Scientist: The target is a DUF1877 domain-containing protein, possibly just one domain of it: MTYEYFGAPDRATAARVPPLIDPTDTVERPTNSYVSIVKPETVSAMVLSLLGDTPPDATPPLELVVLHPAHAVMQLPPMLMDVLRNATEEELGAAAFIWSTFPDRRVPRDAYLLYRMLHDWTKFARDLHHAGHQLYCLMHS

The starting nanobody, numbered sequentially along its chain, is: QVQLQESGGGLVQAGGSLRLSCAASGNPRSFYFMGWYRQAPGKEREFVAAILWDGSAGYADSVKGRFTISRDNAKNTVYLQMNSLKPEDTAVYYCASSLIRYWGQGTQVTVSS

Predicted structure:
Amino acid sequence: MTYEYFGAPDRATAARVPPLIDPTDTVERPTNSYVSIVKPETVSAMVLSLLGDTPPDATPPLELVVLHPAHAVMQLPPMLMDVLRNATEEELGAAAFIWSTFPDRRVPRDAYLLYRMLHDWTKFARDLHHAGHQLYCLMHS
Amino acid sequence: QVQLQESGGGLVQAGGSLRLSCAASGNPRSFYFMGWYRQAPGKEREFVAAILWDGSAGYADSVKGRFTISRDNAKNTVYLQMNSLKPEDTAVYYCASSLIRYWGQGTQVTVSS
């Protein structure tokens, strides 16, 4: 299963974003989009744990934006973008390596692949910040 | 004002065991992630084990099955149980929190053949 991450300026705009697999959508999707196999709860929990000094009881939950028959849109915690934007290359390397050692995560177990994923996420977070966007995820039912 | 204090290092023969402790004080948010690293003479510091607040743990391949990390959240203390020690485990062992942001001063572990 894949998850479609994207930026939008507000919840109303995010609620109208169609799935990438919609056969009637011939318009290119927003430039600030990213597809991943890692689910949004896992991204939020691990990044905030490793990079964000965020204990489990202080982690904001994902927020439902809209529920459609075939998919849902969730908003990720705004603090996640701040943590990603400000991570250093040394911190990303350490986080990726440590994340790769946790056996029960549904992610690549290769530290290099995790590092590339985190690096892509930091670039994505910076692009969203420059656009004034918040982070959302489209999830298929 | 995060402070990390390691203890429990020493000299041990190969095949033996040691238990390291790391007592943490200061900002509780900085103790969600706690980890152990080690540095042998002339080598770079390397990851050994990490533990999250919920007890989930990860280990470097070189120590899996021999070392166990645990924590006591009431005491803000993390432990490293080191069994079946080898001369290659000789190093200064460092406690860290907030990934790599805060470090203890280290405790020497020496494994003799």
């Amino acid at each position: 299963m894949t998850y479609e991450y994207f930026g939008a300026p507000d919840r109303a705009t995010a609620a109208r974003v169609p799935p990438l697999i919609d056969p009637t959508d011939t318009v290119e999707r927003p430039t600030n989009s990213y597809v991943s196999i890692v689910k949004p709860e896992t991204v939020s929990a691990m990044v905030l744990s490793l990079l964000g000094d965020t204990p489990p009881d202080a982690t904001p939950p994902l927020e439902l934006v809209v529920l459609h028959p075939a998919h849902a849109v969730m908003q990720l915690p705004p603090m996640l973008m701040d943590v990603l934007r400000n991570a250093t290359e040394e911190e990303l390397g350490a986080a990726a390596f440590i994340w790769s050692t946790f056996p029960d995560r549904r992610v690549p177990r290769d530290a290099y692949l995790l590092y590339r994923m985190l690096h892509d996420w930091t670039k994505f977070a910076r692009d969203l910040h420059h656009a004034g966007h918040q982070l959302y995820c489209l999830m298929h039912s | 004002q995060v402070q990390l204090q390691e203890s429990g290092g020493g000299l041990v023969q190969a095949g033996g065991s040691l238990r390291l402790s790391c007592a943490a004080s200061g900002n509780p948010r900085s103790f969600y992630f706690m980890g152990w690293y080690r540095q042998a003479p002339g080598k770079e510091r390397e990851f050994v084990a990490a533990i999250l607040w919920d007890g989930s743990a990860g280990y470097a391949d070189s120590v899996k099955g021999r070392f166990t990390i645990s924590r006591d959240n009431a005491k803000n203390t993390v432990y490293l149980q080191m069994n079946s020690l080898k001369p290659e485990d000789t190093a200064v062992y460092y406690c860290a929190s907030s990934l790599i942001r805060y470090w203890g001063q280290g405790t020497q572990v020496t494994v003799s053949s």

Colleague: All structures and binding changes here are computed predictions, with no measurement to confirm them.

Scientist: What does R101N, in the binder's CDR3, do to complex formation?

Colleague: It is predicted to leave it about the same, so the starting design remains the reference, our best so far. Arg101 forms salt bridges with the target's Asp53 and Glu91, whereas the shorter, neutral Asn101 has no lasting contact. Some neighbouring CDR3 contacts go too, but the binder's Arg29 gains hydrogen bonds to the target backbone at Ser49 and Gly52, and its Leu52 reaches the target's Met46. Those gains may offset the losses.

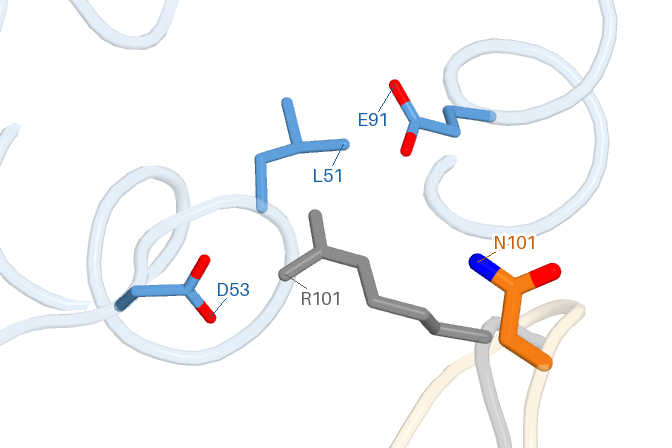
R101N beside the target's Leu51, Asp53 and Glu91, with the old side chain in gray, the new one in orange and target residues in blue. The close-ups each come from a single predicted structure, whose polar contacts are dashed; the text counts only contacts that most of the models share.

Scientist: Weaker or stronger with L52V+A57D, both in CDR2?

Colleague: Much weaker, by prediction, and no reliable bound structure emerges. In the reference, Leu52 rests against the target's loop residue Phe102, and Ala57 grazes Thr101, Phe102 and Pro103. Valine may be too short, or aspartate's charge may suit that largely nonpolar surface poorly. The pair doesn't tell us which.

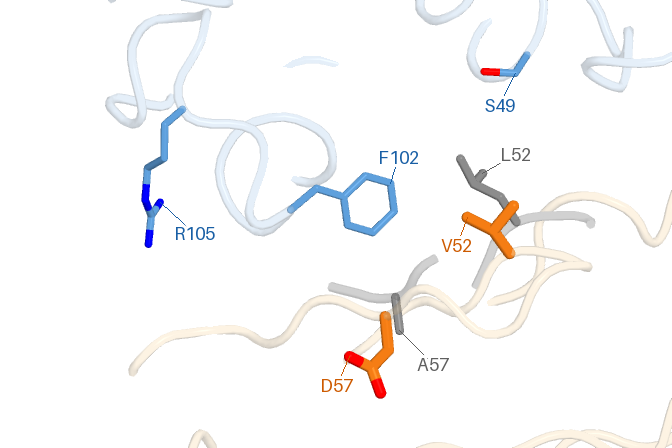
L52V+A57D with the target's Ser49, Phe102 and Arg105.

Scientist: What would you expect from A57S alone?

Colleague: Stronger binding, probably, and this candidate becomes the reference. Serine adds a small hydroxyl and, like alanine, only brushes the target's Phe102 and Pro103. Elsewhere, the binder's Tyr32 gains contact with the target's Asp53. Such small differences don't clearly explain the improvement.

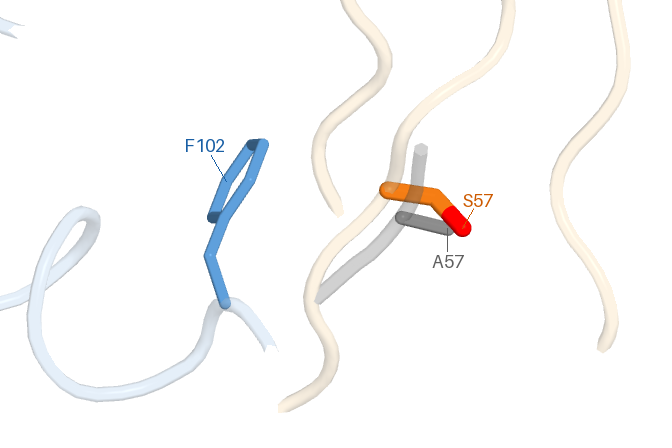
A57S next to the target's Phe102.

Scientist: Would R29Y+L99K count as affinity maturation?

Colleague: No, predicted affinity erodes sharply, and the binder's placement becomes uncertain. Arg29 in CDR1 only skims the target's Asp53, but Leu99 in CDR3 lies against Glu91, Ala94 and Ala95 on a target helix. Lysine might seem a partner for the glutamate, yet it could bury a charge against the alanines. That is plausible, though the Arg29 replacement may also contribute.

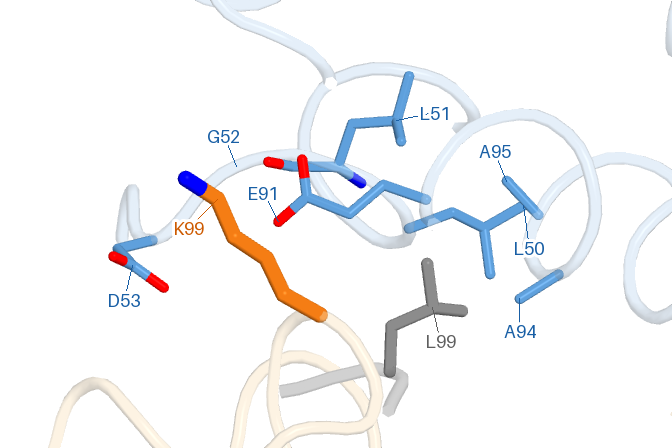
L99K among the target's Leu50, Leu51, Asp53, Glu91, Ala94 and Ala95.

Scientist: Would an R101H variant beat the reference?

Colleague: Probably not; it is predicted to fall short. Histidine is shorter than arginine and mostly uncharged, and the salt bridges to the target's Asp53 and Glu91 disappear. The binder's Tyr32 also loses the target's Asp53, and Ile100 loses Ala94. Asparagine gave up the same bridges at no clear cost, so the difference may be that no compensating contacts appear here.

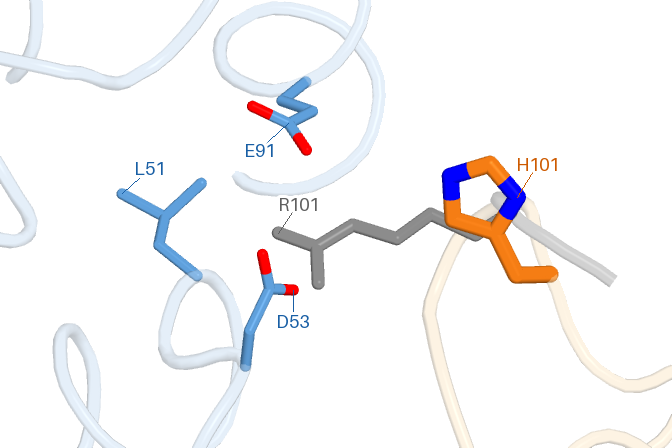
R101H near the target's Leu51, Asp53 and Glu91.

Scientist: How does S56V+R101A affect complex formation?

Colleague: It is predicted to be disfavoured. In CDR2, Val56 meets the target's Pro103, where serine just brushed Phe102. Ala101 touches the target's Asp53 but cannot form salt bridges. The whole binder shifts: its Tyr32 leaves the target's Asp53, Thr54 and Pro55 for Thr59, while its Phe33 picks up Ser49 and Phe102. With that rearrangement, neither mutation can be blamed alone.

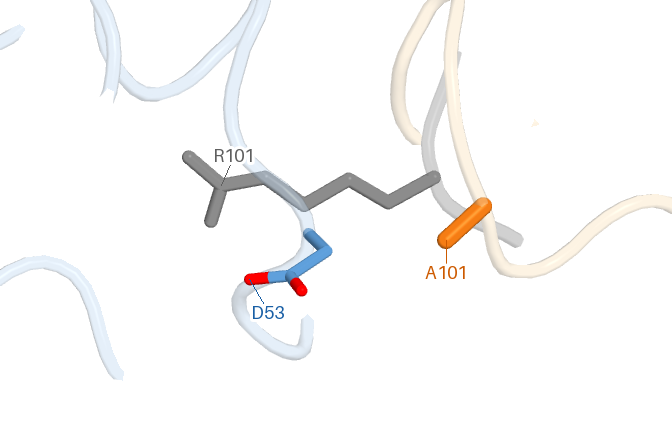
R101A by the target's Asp53, with the old binder laid onto the new pose.

Scientist: Is Y32I+G58Q weaker or stronger?

Colleague: Far weaker in the prediction, which finds no convincing way to dock it. Tyr32 in CDR1 covers the target's loop at Asp53, Thr54 and Pro55, and Gly58 in CDR2 lightly meets Thr101 and Phe102. Branched, nonpolar isoleucine may fit that loop badly, or glutamine may need room that glycine doesn't.

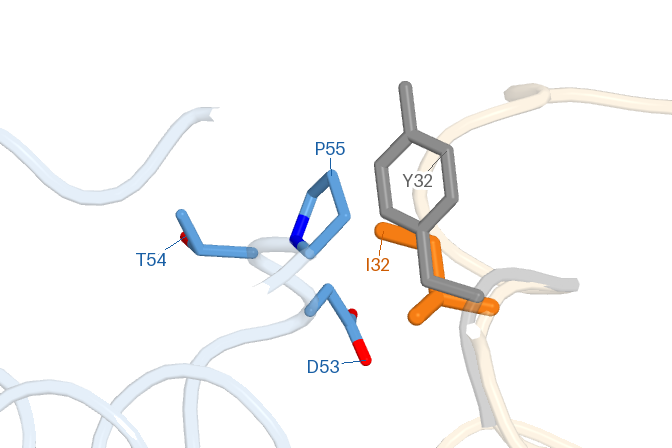
Y32I alongside the target's Asp53, Thr54 and Pro55.

Scientist: What should I expect from R29E+S30D+F33Y, all in CDR1?

Colleague: Much weaker binding, most likely, with no dependable model of the complex. Arg29 and Ser30 lie at the edge of the target's Asp53, so two new acids could repel it. Phe33 nestles against the target's helical Leu50 and Ile98, where tyrosine's hydroxyl might lack a partner. The effects can't be separated.

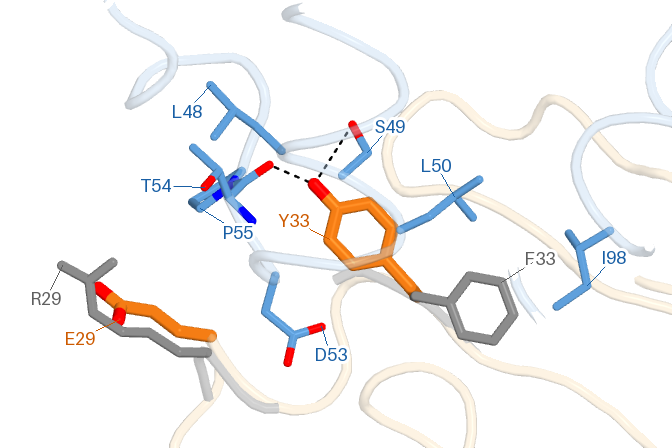
R29E and F33Y with the target's Ser49, Leu50, Asp53 and Ile98.

Scientist: Does Y32N+S56L mature affinity?

Colleague: Yes, by prediction, and both mutations join the reference. Tyrosine simply lay across the target's loop, whereas Asn32 hydrogen-bonds to the Thr54 backbone and sits against Pro55 and Pro56. Leu56 turns serine's glancing touch into nonpolar packing with the target's Phe102 and Pro103. Both changes look chemically well matched and may share the credit, despite the framework's Phe47 losing contact with the target's Thr101.

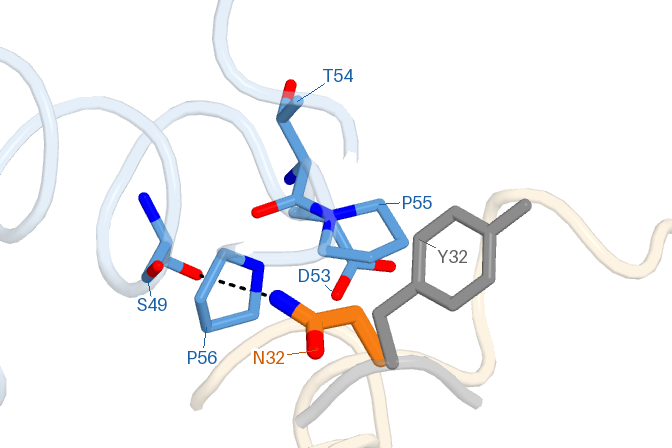
Y32N with the target's Ser49, Asp53, Thr54, Pro55 and Pro56.

Scientist: If N32Y+F33Q were built, would it beat that reference?

Colleague: Probably not; its predicted binding is weaker. Tyr32 returns to the target's Asp53, Thr54 and Pro55 without the backbone hydrogen bond. Polar Gln33 only skims the target's Leu50 and Ile98, which phenylalanine covered, and nearby Ser49. The binder's Ala50 gains contact with Ile98, apparently too little to make up for one or both losses.

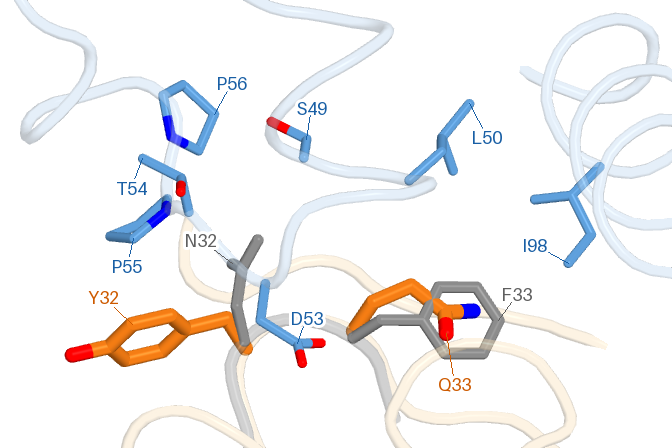
N32Y+F33Q facing the target's Leu50, Asp53, Thr54, Pro55 and Ile98.

Scientist: What is the prediction for complex formation with F31G+W53Y+Y59N?

Colleague: It is predicted to be favoured, and all three are carried forward. Neither Phe31 in CDR1 nor Trp53 in CDR2 had a persistent target contact. Now Gly31 edges up to the target's Asp53 and Pro55, and Tyr53 leans on Pro56, as aromatic rings often do with proline. Asn59 in CDR2 grazes the target's Thr101 just as tyrosine did, and the binder's Ser98 gains packing with Asp53. Shedding unused bulk may help the loops settle, but no mutation is isolated.

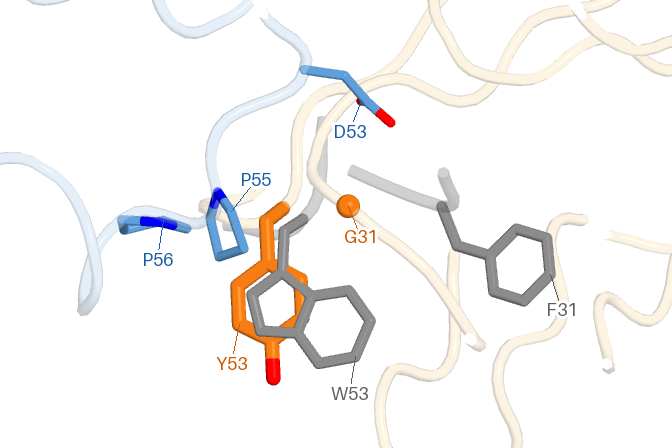
F31G and W53Y near the target's Asp53, Pro55 and Pro56.

Scientist: Weaker or stronger with L52F?

Colleague: Much weaker, the modelling says. Phe52 keeps leucine's contacts with the target's Ser49 and Phe102 and adds Leu50, while the binder's Arg101 gains a hydrogen bond to the Leu51 backbone. However, the binder's Asn32 loses its contact with Ser49 and its backbone hydrogen bond to Asp53, and Leu56 comes off Pro103. The rigid ring seems to disturb the fit of its neighbours.

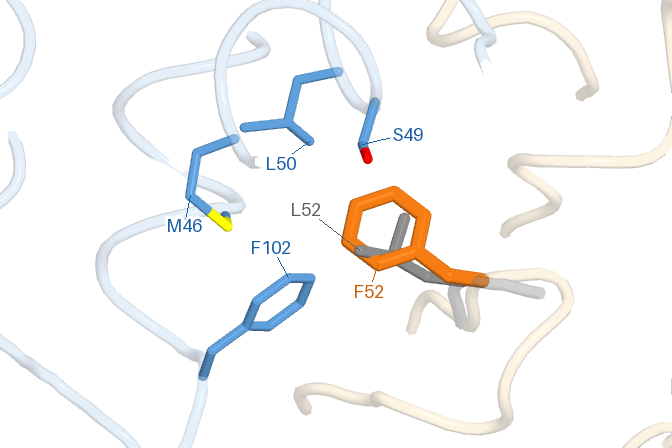
L52F amid the target's Met46, Ser49, Leu50 and Phe102.

Scientist: What would you expect from G58H?

Colleague: Expect far weaker binding. Histidine presses against the target's Thr101 and Phe102, which glycine hardly reached, and the binder's Tyr53 and Arg101 gain contacts too. But its Phe33 loses the target's Leu50. A bulky side chain here may lever the binder off that nonpolar patch, which would also fit the earlier candidate carrying glutamine.

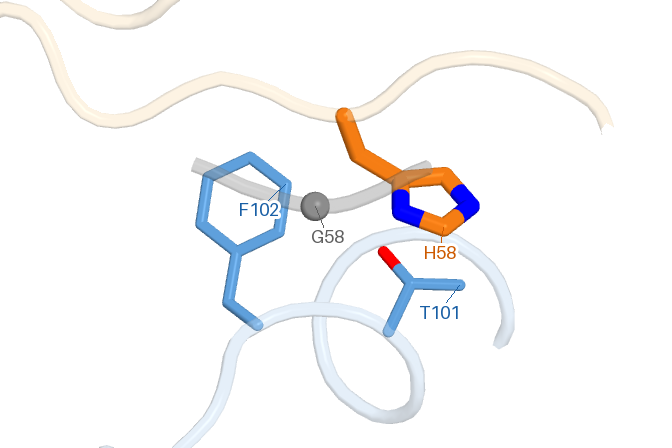
G58H beside the target's Thr101 and Phe102.

Scientist: Is A50L+L52Y+Y53A, all in CDR2, an affinity-maturing change?

Colleague: No, computed affinity drops steeply, and no trustworthy binding arrangement remains. Ala50 lies just within reach of the target's Ile98 and Phe102, and Leu52 fits against Ser49 and Phe102, so enlarging both may overcrowd the area. Alanine at 53 also removes the ring that met the target's Pro56. Any of these could matter.

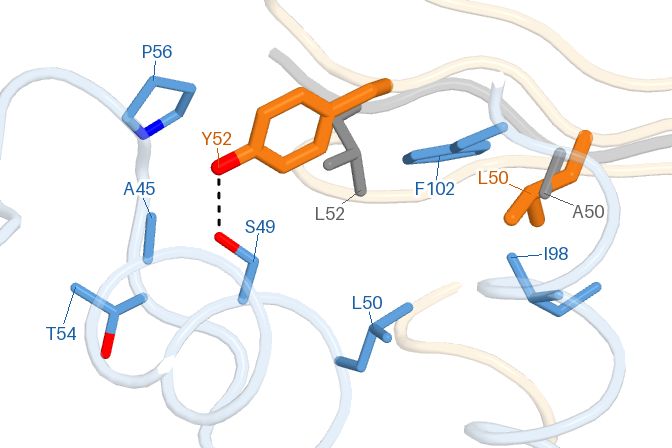
A50L and L52Y with the target's Ser49, Leu50, Ile98 and Phe102.

Scientist: Would I100T, in CDR3, outdo the reference?

Colleague: Probably not; it is predicted to fall far short. Ile100 lies along the target's helix at Glu90, Glu91 and Ala94, while the smaller, polar threonine only brushes Glu90 and Ala94. Glutamates have nonpolar stems, so this acidic stretch apparently still rewards hydrophobic cover.

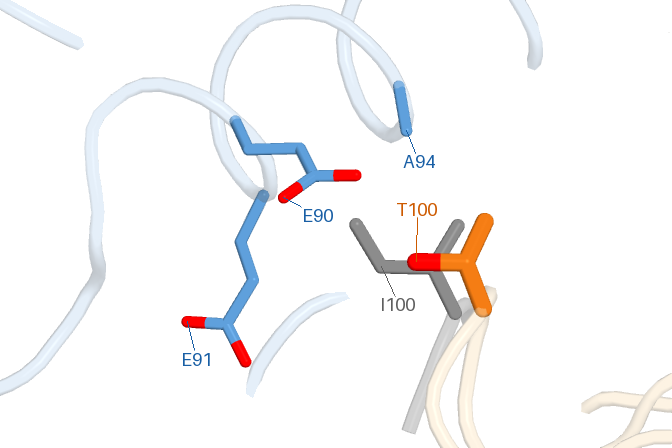
I100T by the target's Glu90, Glu91 and Ala94.

Scientist: How does complex formation respond to L99M?

Colleague: It is predicted to be essentially unaffected, so Leu99 stays. Methionine keeps the contacts with the target's Glu91, Ala94 and Ala95 and extends to Leu50, Leu51 and Ile98. Ordering its more flexible chain may cancel the benefit of that reach.

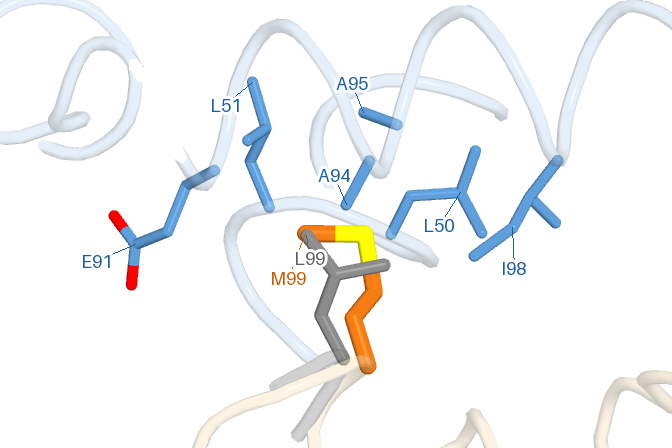
L99M among the target's Leu50, Leu51, Glu91, Ala94, Ala95 and Ile98.

Scientist: Which design comes out best overall?

Colleague: The one carrying F31G+Y32N+W53Y+S56L+A57S+Y59N, with a confidently modelled interface and far stronger predicted binding than the start: QVQLQESGGGLVQAGGSLRLSCAASGNPRSGNFMGWYRQAPGKEREFVAAILYDGLSGNADSVKGRFTISRDNAKNTVYLQMNSLKPEDTAVYYCASSLIRYWGQGTQVTVSS

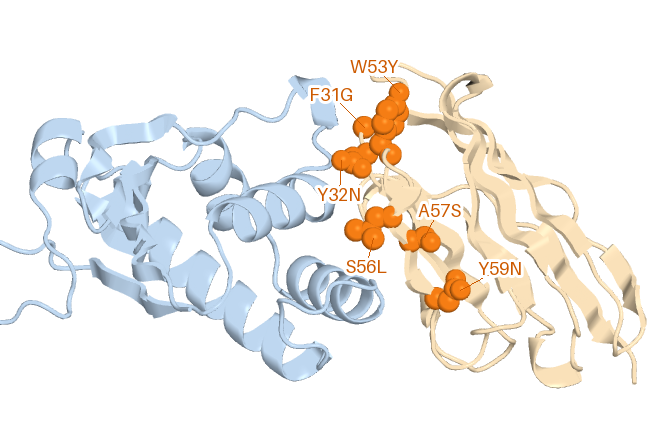
The final complex, with the target in pale blue, the binder in pale orange and side chains that differ from the start as orange spheres.

Scientist: So what does this target want from a binder?

Colleague: The predictions favour nonpolar side chains of the right size. The binder's Phe33 covers the target's Leu50 and Ile98, and Phe47 meets Phe97, Ile98 and Thr101. Leu52 and Leu56 flank the target's Phe102, and Tyr53 meets Pro56. Leu99, or equally methionine, joins Ile100 on the helix around Ala94.

Around the target's Asp53 and Thr54, they favour hydrogen bonds, supplied by the binder's Asn32, Ser98 and the backbone of Phe33. Asn32 also bonds to the target's Ser49. Arg101 is retained, though its salt bridges are not a steady feature of the final interface.

They argue against phenylalanine at binder position 52, bulk at 58, threonine at 100 and histidine at 101. Charges at 57 or 99, acids at 29 and 30, and polar groups at 33 are suspect, but appear only in combinations. Extra contacts seem worthwhile only when the existing fit survives them.